Mutating a minibinder against a bacterial chorismate mutase

The target, chorismate mutase: MGWGIRGIRGATTVEENSAAAIEQAVVELLEELSRRNRLNCADIGCVIFTATADLDAIFPSQAARLNLPGWEQVALLDLTQMAVPGSLPRCVRVLLQVNTDLPQQAIHHVYLRGAQHLRPDRLPVSN

The starting binder, 64 residues long: GYIKDAKEKDRVIKVLKEKGYIDPDDKDIKPADVFVRIDDGIARIRLYSKKYPNKQIKIELKDL

Modelled complex:
Amino acid sequence: MGWGIRGIRGATTVEENSAAAIEQAVVELLEELSRRNRLNCADIGCVIFTATADLDAIFPSQAARLNLPGWEQVALLDLTQMAVPGSLPRCVRVLLQVNTDLPQQAIHHVYLRGAQHLRPDRLPVSN
Amino acid sequence: GYIKDAKEKDRVIKVLKEKGYIDPDDKDIKPADVFVRIDDGIARIRLYSKKYPNKQIKIELKDL
């Protein structure tokens, strides 16, 4: 197994539309993604953030650059999340493209706070 | 780590006022305007308030 390209997904929610709250939630998410996948920022190809339209006080990418060493050199892009009726409000999503020797099944996708129900394999107890 | 709790952020604001980092009479600053990161006994504080829209403060945690 050699080095290859893997996609890593993450999502979280933000308590309110403020720069401090967005910064808090984004940094929390990125640190957990980095810890769970043992990321070296030098191996990150790009990072794409989306935010729902109700979050506009600060760019998620700025929160990353202000707090995570080496992320000022990472290619970052901020996008508006598509508005689908009934979808989760105040939500930041992230997609990382990384170079890693981890197999696909060893990749840890991270869903925090109110975003935990976005996990595809998460089901309530059926009984 | 981080300070997330609004009551803790109110205490941080009070300390910043007492130590002269911000105007002690500022009634507009709120916990929602305050980001606090703690590393190696140092508190790094970023303010996003009207009077302090981009102020950064570095203070030893023991003084907070």

The binder sits against a mostly helical patch of the target. One helix presents the small Ala19 and Ala20, the acidic Glu23 and Glu31, and Gln24 and Val27, with Ser18 in the loop just before it. Leu66 and Asn67 lie on another helix, and Ile58 is in a nearby loop. All structures and outcomes described here are computed predictions, and none comes from an assay. Each variant is built on the best design so far, called the baseline, and is compared with it.

What happens when the starting binder takes p.Arg46Gln/p.Gln56Glu? Binder Arg46, on the second strand, forms a salt bridge with target Glu23 and rests against Leu66, while binder Gln56, on the third strand, has no lasting contact with the target. Predicted binding is reduced, and the model no longer settles on a reliable placement for the binder. Losing the salt bridge is a plausible cause, but this variant alone cannot separate the two mutations. Neither is kept.

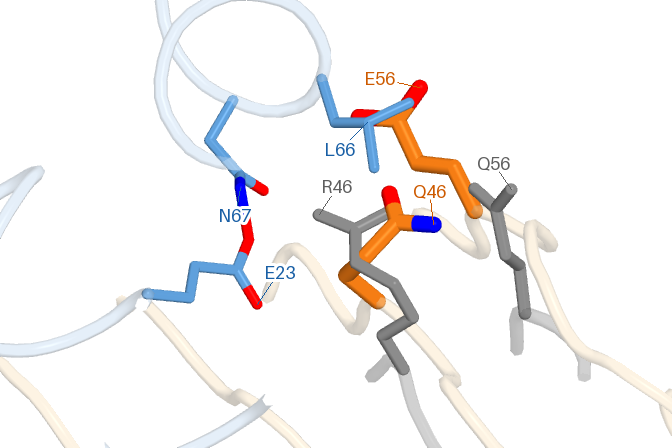
Close-up of p.Arg46Gln/p.Gln56Glu near target Glu23, Leu66 and Asn67, with old side chains in gray, new ones in orange and target residues in blue. In every panel, a dashed line is a polar contact in that particular model; the text follows the consensus of the predictions, so the two can differ.

How does p.Ala32His/p.Arg46Gln fare? Binder Ala32 lies in a loop and makes a backbone hydrogen bond to target Ser18, and Arg46 is the partner of target Glu23. The pair is predicted to be harmful, leaving the binding mode uncertain. Histidine might crowd a loop that runs close to the target, although its effect cannot be told apart from that of the glutamine.

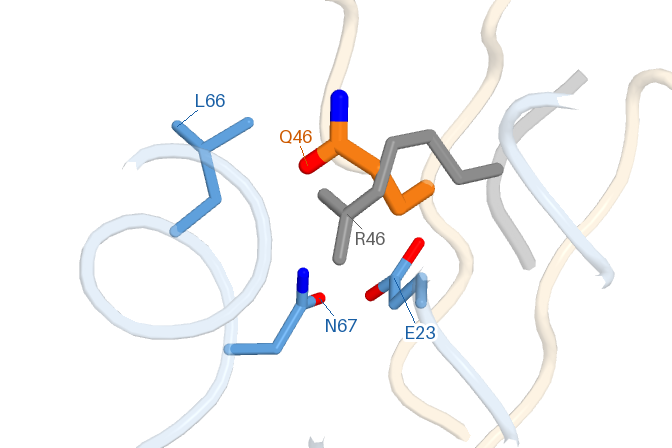
The p.Arg46Gln mutation, with target Glu23, Leu66 and Asn67.

What about p.Asp39Glu/p.Arg46Gln? Binder Asp39, on the first strand, makes no persistent contact with the target, whereas Arg46 reaches Glu23 and Leu66. This variant ranks worse and has no dependable docked position. Exchanging aspartate for glutamate keeps the charge, so suspicion falls on the mutation that all the variants so far share.

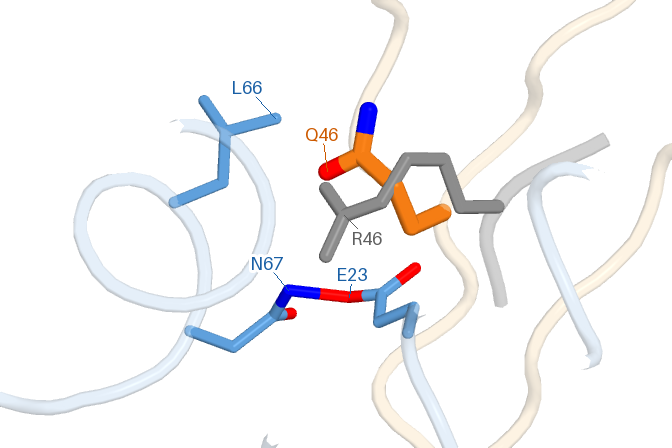
Target Glu23, Leu66 and Asn67 around the binder's p.Arg46Gln mutation.

What does p.Arg46Gln do by itself? Only the arginine that touches target Glu23 and Leu66 is replaced. The modelled interaction gets weaker, and again the binder cannot be placed with confidence. This mutation is therefore enough to cause a setback, and the earlier pairs say little about their other members. Glutamine is shorter than arginine, neutral and polar, so it probably neither replaces the salt bridge nor offers much to the leucine. The starting design remains the baseline.

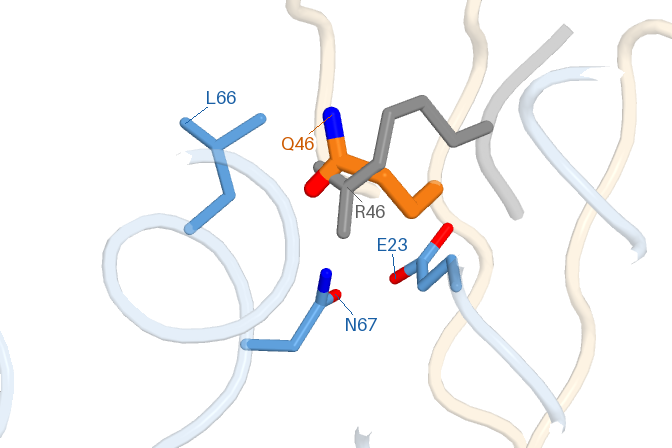
The single mutation p.Arg46Gln beside target Glu23, Leu66 and Asn67.

What follows from p.Arg37His? Binder Arg37, on the first strand, forms a salt bridge with target Glu31 and lies against Asn67, hydrogen bonding to both its side chain and its backbone. Predicted binding is reduced, with no trustworthy arrangement of the complex. Histidine is shorter and mostly uncharged at neutral pH, which likely makes it a poor partner for Glu31. The arginine stays.

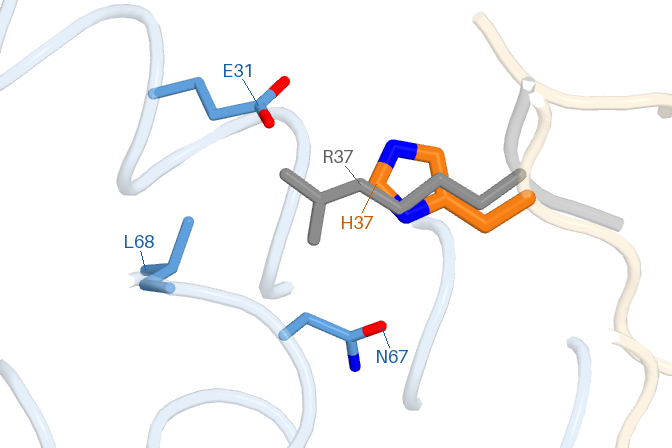
Close-up of p.Arg37His with target Glu31, Asn67 and Leu68.

What is the effect of p.Tyr48Ala? From a binder loop, Tyr48 covers target Ala19, Ala20 and Ile58 and hydrogen bonds to Glu23. The variant ranks worse, and its position on the target becomes uncertain. Tyrosine suits this spot because its ring can cover nonpolar surface while its hydroxyl can serve the neighboring acid. Alanine can do neither, which probably explains the result.

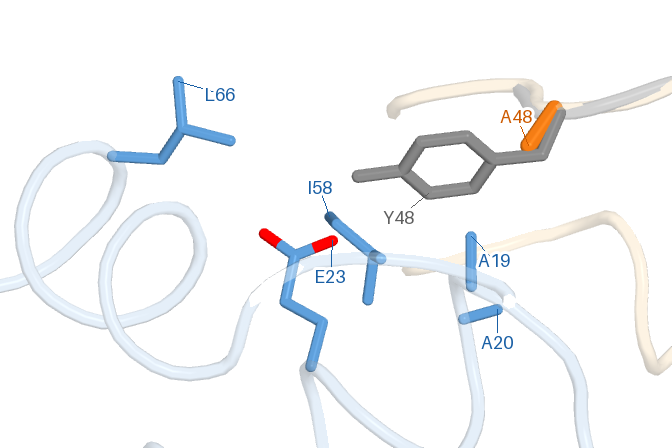
The p.Tyr48Ala variant laid onto the earlier design's pose, with target Ala19, Ala20, Glu23, Ile58 and Leu66.

How does the design respond to p.Phe35Ser? Binder Phe35, on the first strand, presses against target Ala20, Glu23, Gln24 and Asn67. Predicted binding is greatly improved, and this variant becomes the baseline. Ser35 still touches Ala20 and now hydrogen bonds to Glu23, and the binder shifts on the target. Binder Tyr2 leaves Glu31 to lie against Glu23 and hydrogen bond with it, while binder Lys4 trades its salt bridge with Glu28 for one with Glu15. The likely lesson is that the phenyl ring, for all its contacts, was a bulky nonpolar group among mostly polar neighbors. A small hydroxyl seems to satisfy Glu23 and let the binder settle differently.

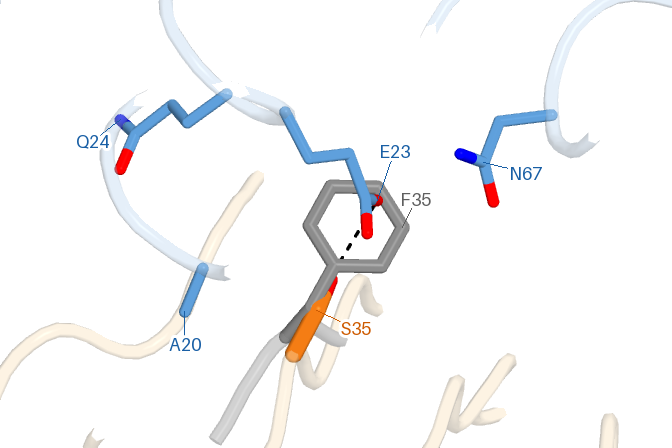
The p.Phe35Ser mutation among target Ala20, Glu23, Gln24 and Asn67.

On this new baseline, what does p.Lys4Asn bring? Binder Lys4, in a loop near the start of the chain, lies against target Glu15 and forms a salt bridge with it, but is also close to the positive Arg113. The mutation is predicted to be helpful and is carried forward. Asn4 only grazes Gln24, so new contacts do not explain the gain. Relief from repulsion by Arg113 may outweigh the loss of the salt bridge.

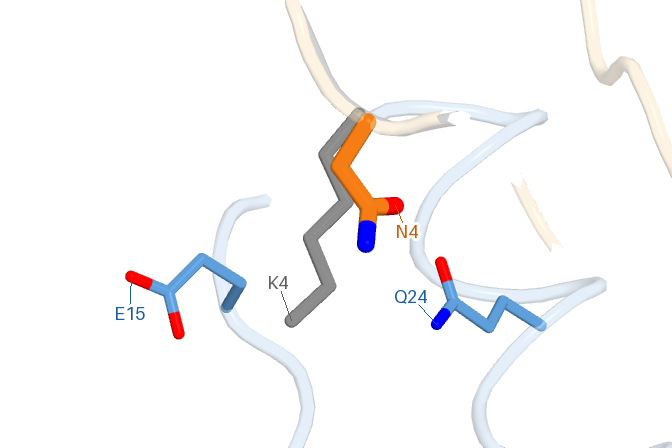
Close-up of p.Lys4Asn with target Glu15 and Gln24.

What comes of p.Ala32Gly/p.Arg46Met? In the shifted pose, the backbone of binder Ala32 hydrogen bonds to the backbone of target Ala20. Binder Arg46 no longer pairs with Glu23, and instead leans on Leu66 and hydrogen bonds to the Leu66 backbone and to Asn67. The modelled interaction gets stronger, and both mutations join the baseline. Gly32 makes backbone hydrogen bonds with both Ala19 and Ala20, and Met46 keeps the packing against Leu66.

Glycine may let the loop fit more closely against the start of the helix, and methionine is a natural nonpolar partner for leucine, but neither can be credited separately. The earlier results with glutamine at 46 came from a pose in which the arginine held a salt bridge, so the demands on this position have probably changed.

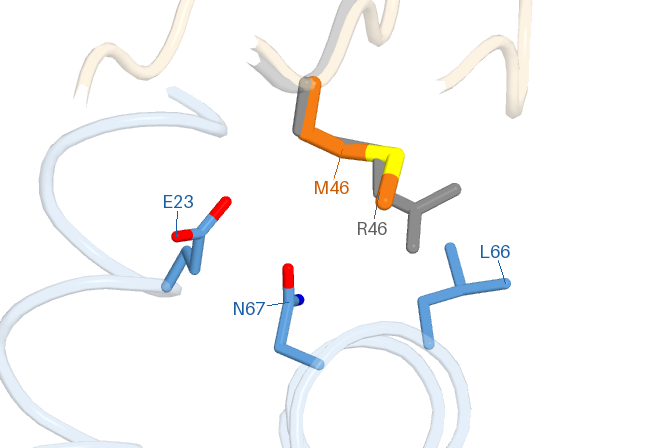
The p.Arg46Met mutation near target Glu23, Leu66 and Asn67.

What happens with p.Tyr2Arg? Binder Tyr2, in the loop at the start of the chain, hydrogen bonds to target Glu23 and lies against Glu23 and Gln24. The variant ranks far worse. Arg2 does form a salt bridge with Glu23 and still touches Gln24, but the packing on Glu23 is gone, and binder Ser35 loses its contact with Ala20. A flat, rigid ring apparently seats this part of the binder in a way that a flexible charged chain cannot, even with a complementary charge.

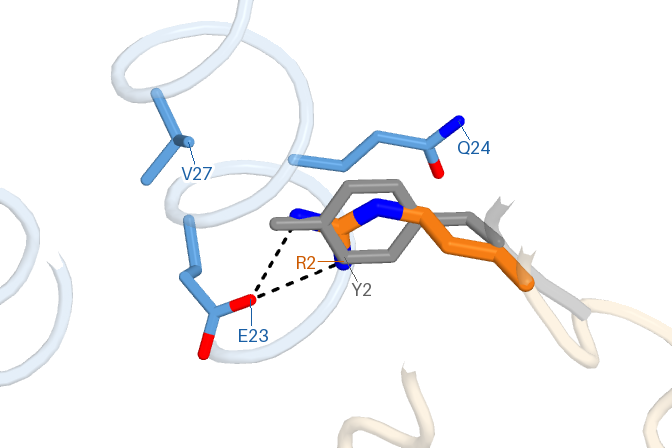
Close-up of p.Tyr2Arg with target Glu23, Gln24 and Val27.

And what does p.Tyr48Arg do? Binder Tyr48 now rests on target Ala19, Glu23 and Ile58, and hydrogen bonds to Glu23 and Asn67. Predicted binding is sharply reduced, and no convincing placement emerges. Arginine could in principle pair with Glu23, but it would bring a charge up against nonpolar Ala19 and Ile58. Taken with the alanine result, this suggests that the site wants tyrosine's combination of ring and hydroxyl. Both tyrosines stay in the baseline.

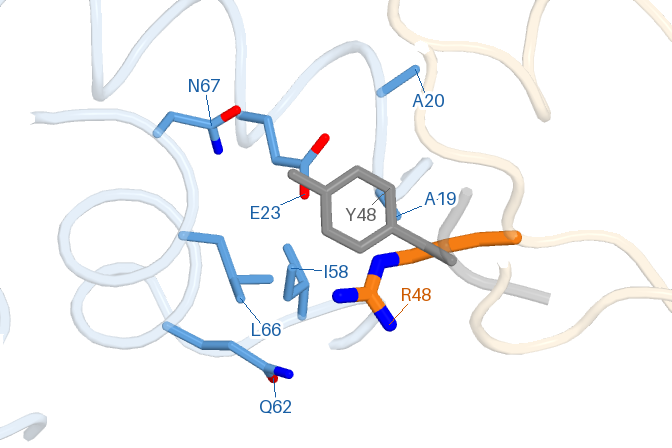
The p.Tyr48Arg mutation with surrounding target residues, including Ala19, Glu23, Ile58 and Asn67.

How does p.Asn54Glu compare with the baseline? Binder Asn54 sits in a loop and touches target Leu66. Predicted binding is essentially unchanged. Glu54 touches the same leucine, which suggests that this contact depends little on the polar tip of the side chain. With no gain, Asn54 is retained.

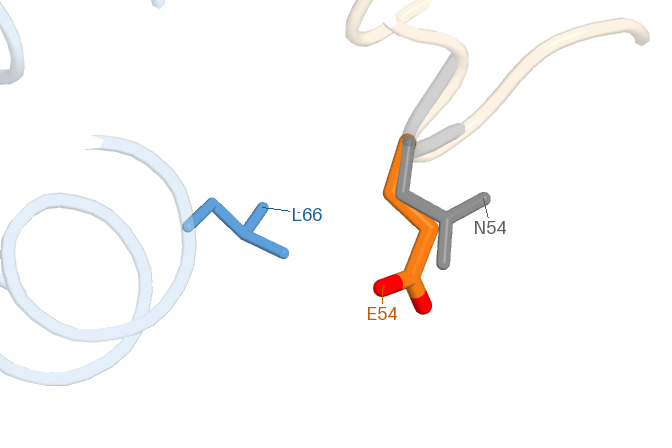
Close-up of p.Asn54Glu beside target Leu66.

What is the result of p.Gln56Thr? Binder Gln56, on the third strand, now just brushes target Leu66. The mutation is predicted to be harmless, though it offers no advantage and is not adopted. The shorter Thr56 has no lasting contact with the target, so the original touch probably contributes little.

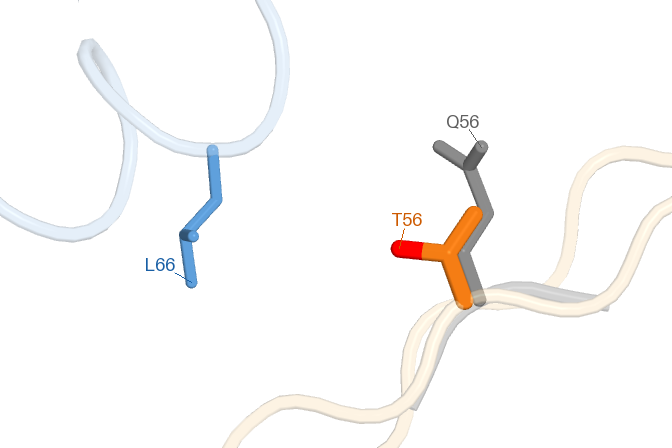
The p.Gln56Thr mutation with target Leu66.

Where does p.Arg44Asn leave the design? Binder Arg44, on the second strand, hydrogen bonds to target Asn67. The variant ranks about level with the baseline, which stays as it is. Asn44 makes no regular contact with the target, so the hydrogen bond appears dispensable, perhaps because water can serve these polar groups about as well.

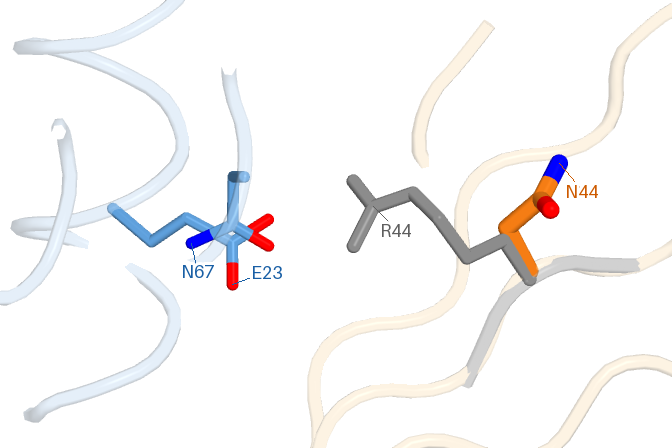
Close-up of p.Arg44Asn with target Glu23 and Asn67.

What does p.Gly32Gln change? Binder Gly32 makes backbone hydrogen bonds to the backbones of target Ala19 and Ala20. The modelled interaction gets weaker, so the glycine is kept. Gln32 lies against Ser18 and the backbone bonds are lost, a loss that a new hydrogen bond from binder Asn54 to target Gln62 does not appear to offset. A large side chain here probably holds the loop away from the helix. This supports a preference for a small residue, although it does not show that glycine beats alanine.

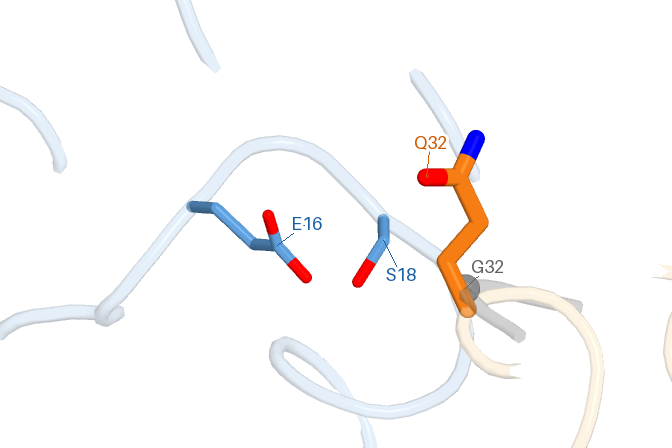
The p.Gly32Gln mutation beside target Glu16 and Ser18.

What does p.Tyr2Ala do to the complex? It replaces the binder tyrosine that hydrogen bonds to target Glu23 and lies across Glu23 and Gln24. The mutation is predicted to be very harmful and is dropped. Ala2 has no sustained contact with the target, and binder Arg37 switches its salt bridge from Glu31 to Glu23. Since neither alanine nor arginine stands in for Tyr2, its packing and hydrogen bond together seem to help fix the binder's position along the helix.

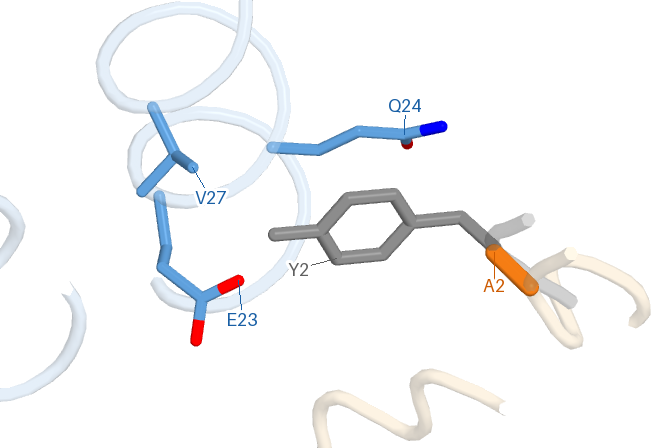
Close-up of p.Tyr2Ala with target Glu23, Gln24 and Val27.

How does p.Asn4Gln/p.Arg37Tyr turn out? Binder Asn4 makes only glancing contact with target Gln24, and binder Arg37 forms a salt bridge with Glu31. The pair ranks worse and is not kept. Gln4 gains a hydrogen bond to Gln24, but Tyr37 finds no steady partner, and binder Tyr2 stops packing against Glu23. The lost salt bridge is a reasonable suspect, in line with the histidine result at 37, though a contribution from Gln4 cannot be excluded.

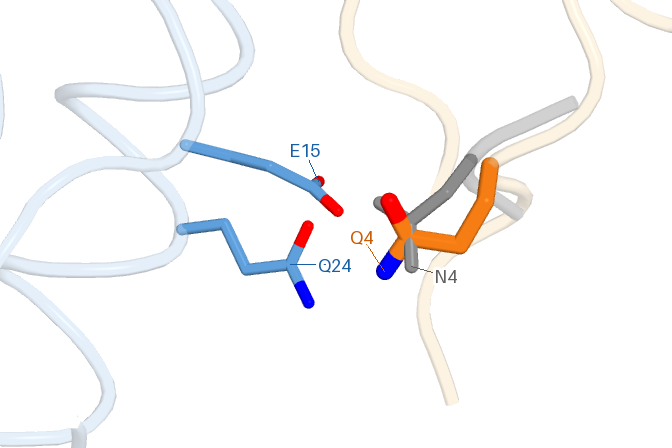
The p.Asn4Gln mutation near target Glu15 and Gln24.

What is the outcome of p.Gln56Ile? Binder Gln56 lightly touches target Leu66 from the third strand. Predicted binding stays about the same, and the baseline is retained. Ile56 also only skims the leucine. As with threonine, the position seems too peripheral for its side chain to matter much, even when a nonpolar residue is offered to a nonpolar neighbor.

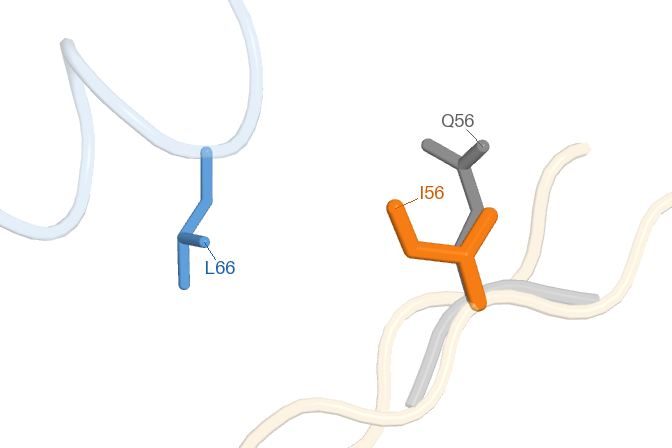
Close-up of p.Gln56Ile beside target Leu66.

The best design overall carries p.Lys4Asn/p.Ala32Gly/p.Phe35Ser/p.Arg46Met. It ranks far better than the starting binder, and its interface is predicted with confidence.

Its sequence is: GYINDAKEKDRVIKVLKEKGYIDPDDKDIKPGDVSVRIDDGIARIMLYSKKYPNKQIKIELKDL

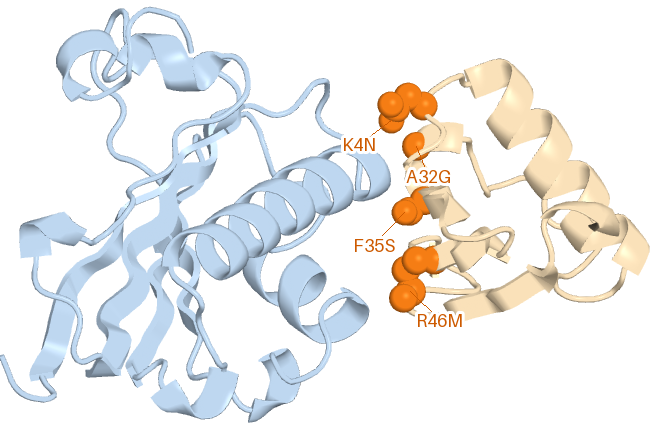
The whole final complex, with the target in pale blue, the binder in pale orange and the side chains that differ from the start as orange spheres.

The predictions favor a binder that surrounds target Glu23 with hydroxyl groups, supplied here by Tyr2, Ser35 and Tyr48. The two tyrosines also provide packing, Tyr2 against Glu23 and Gln24, and Tyr48 against Ala19, Glu23 and Ile58. Position 35 does best small and polar, and position 32 small enough for its backbone to meet Ala19 and Ala20. Position 37 favors a long, positive side chain that reaches Glu31. Methionine at 46 suits Leu66 in the final pose, though it was tested only together with Gly32, and neutral asparagine is preferred to lysine at position 4, near Arg113. Positions 44, 54 and 56 tolerate the substitutions tried.

The predictions argue against a phenyl ring at 35, bulk at 32, histidine or tyrosine at 37, and trimming either interface tyrosine to alanine. They also argue against replacing those tyrosines with arginine, however inviting the nearby acid looks.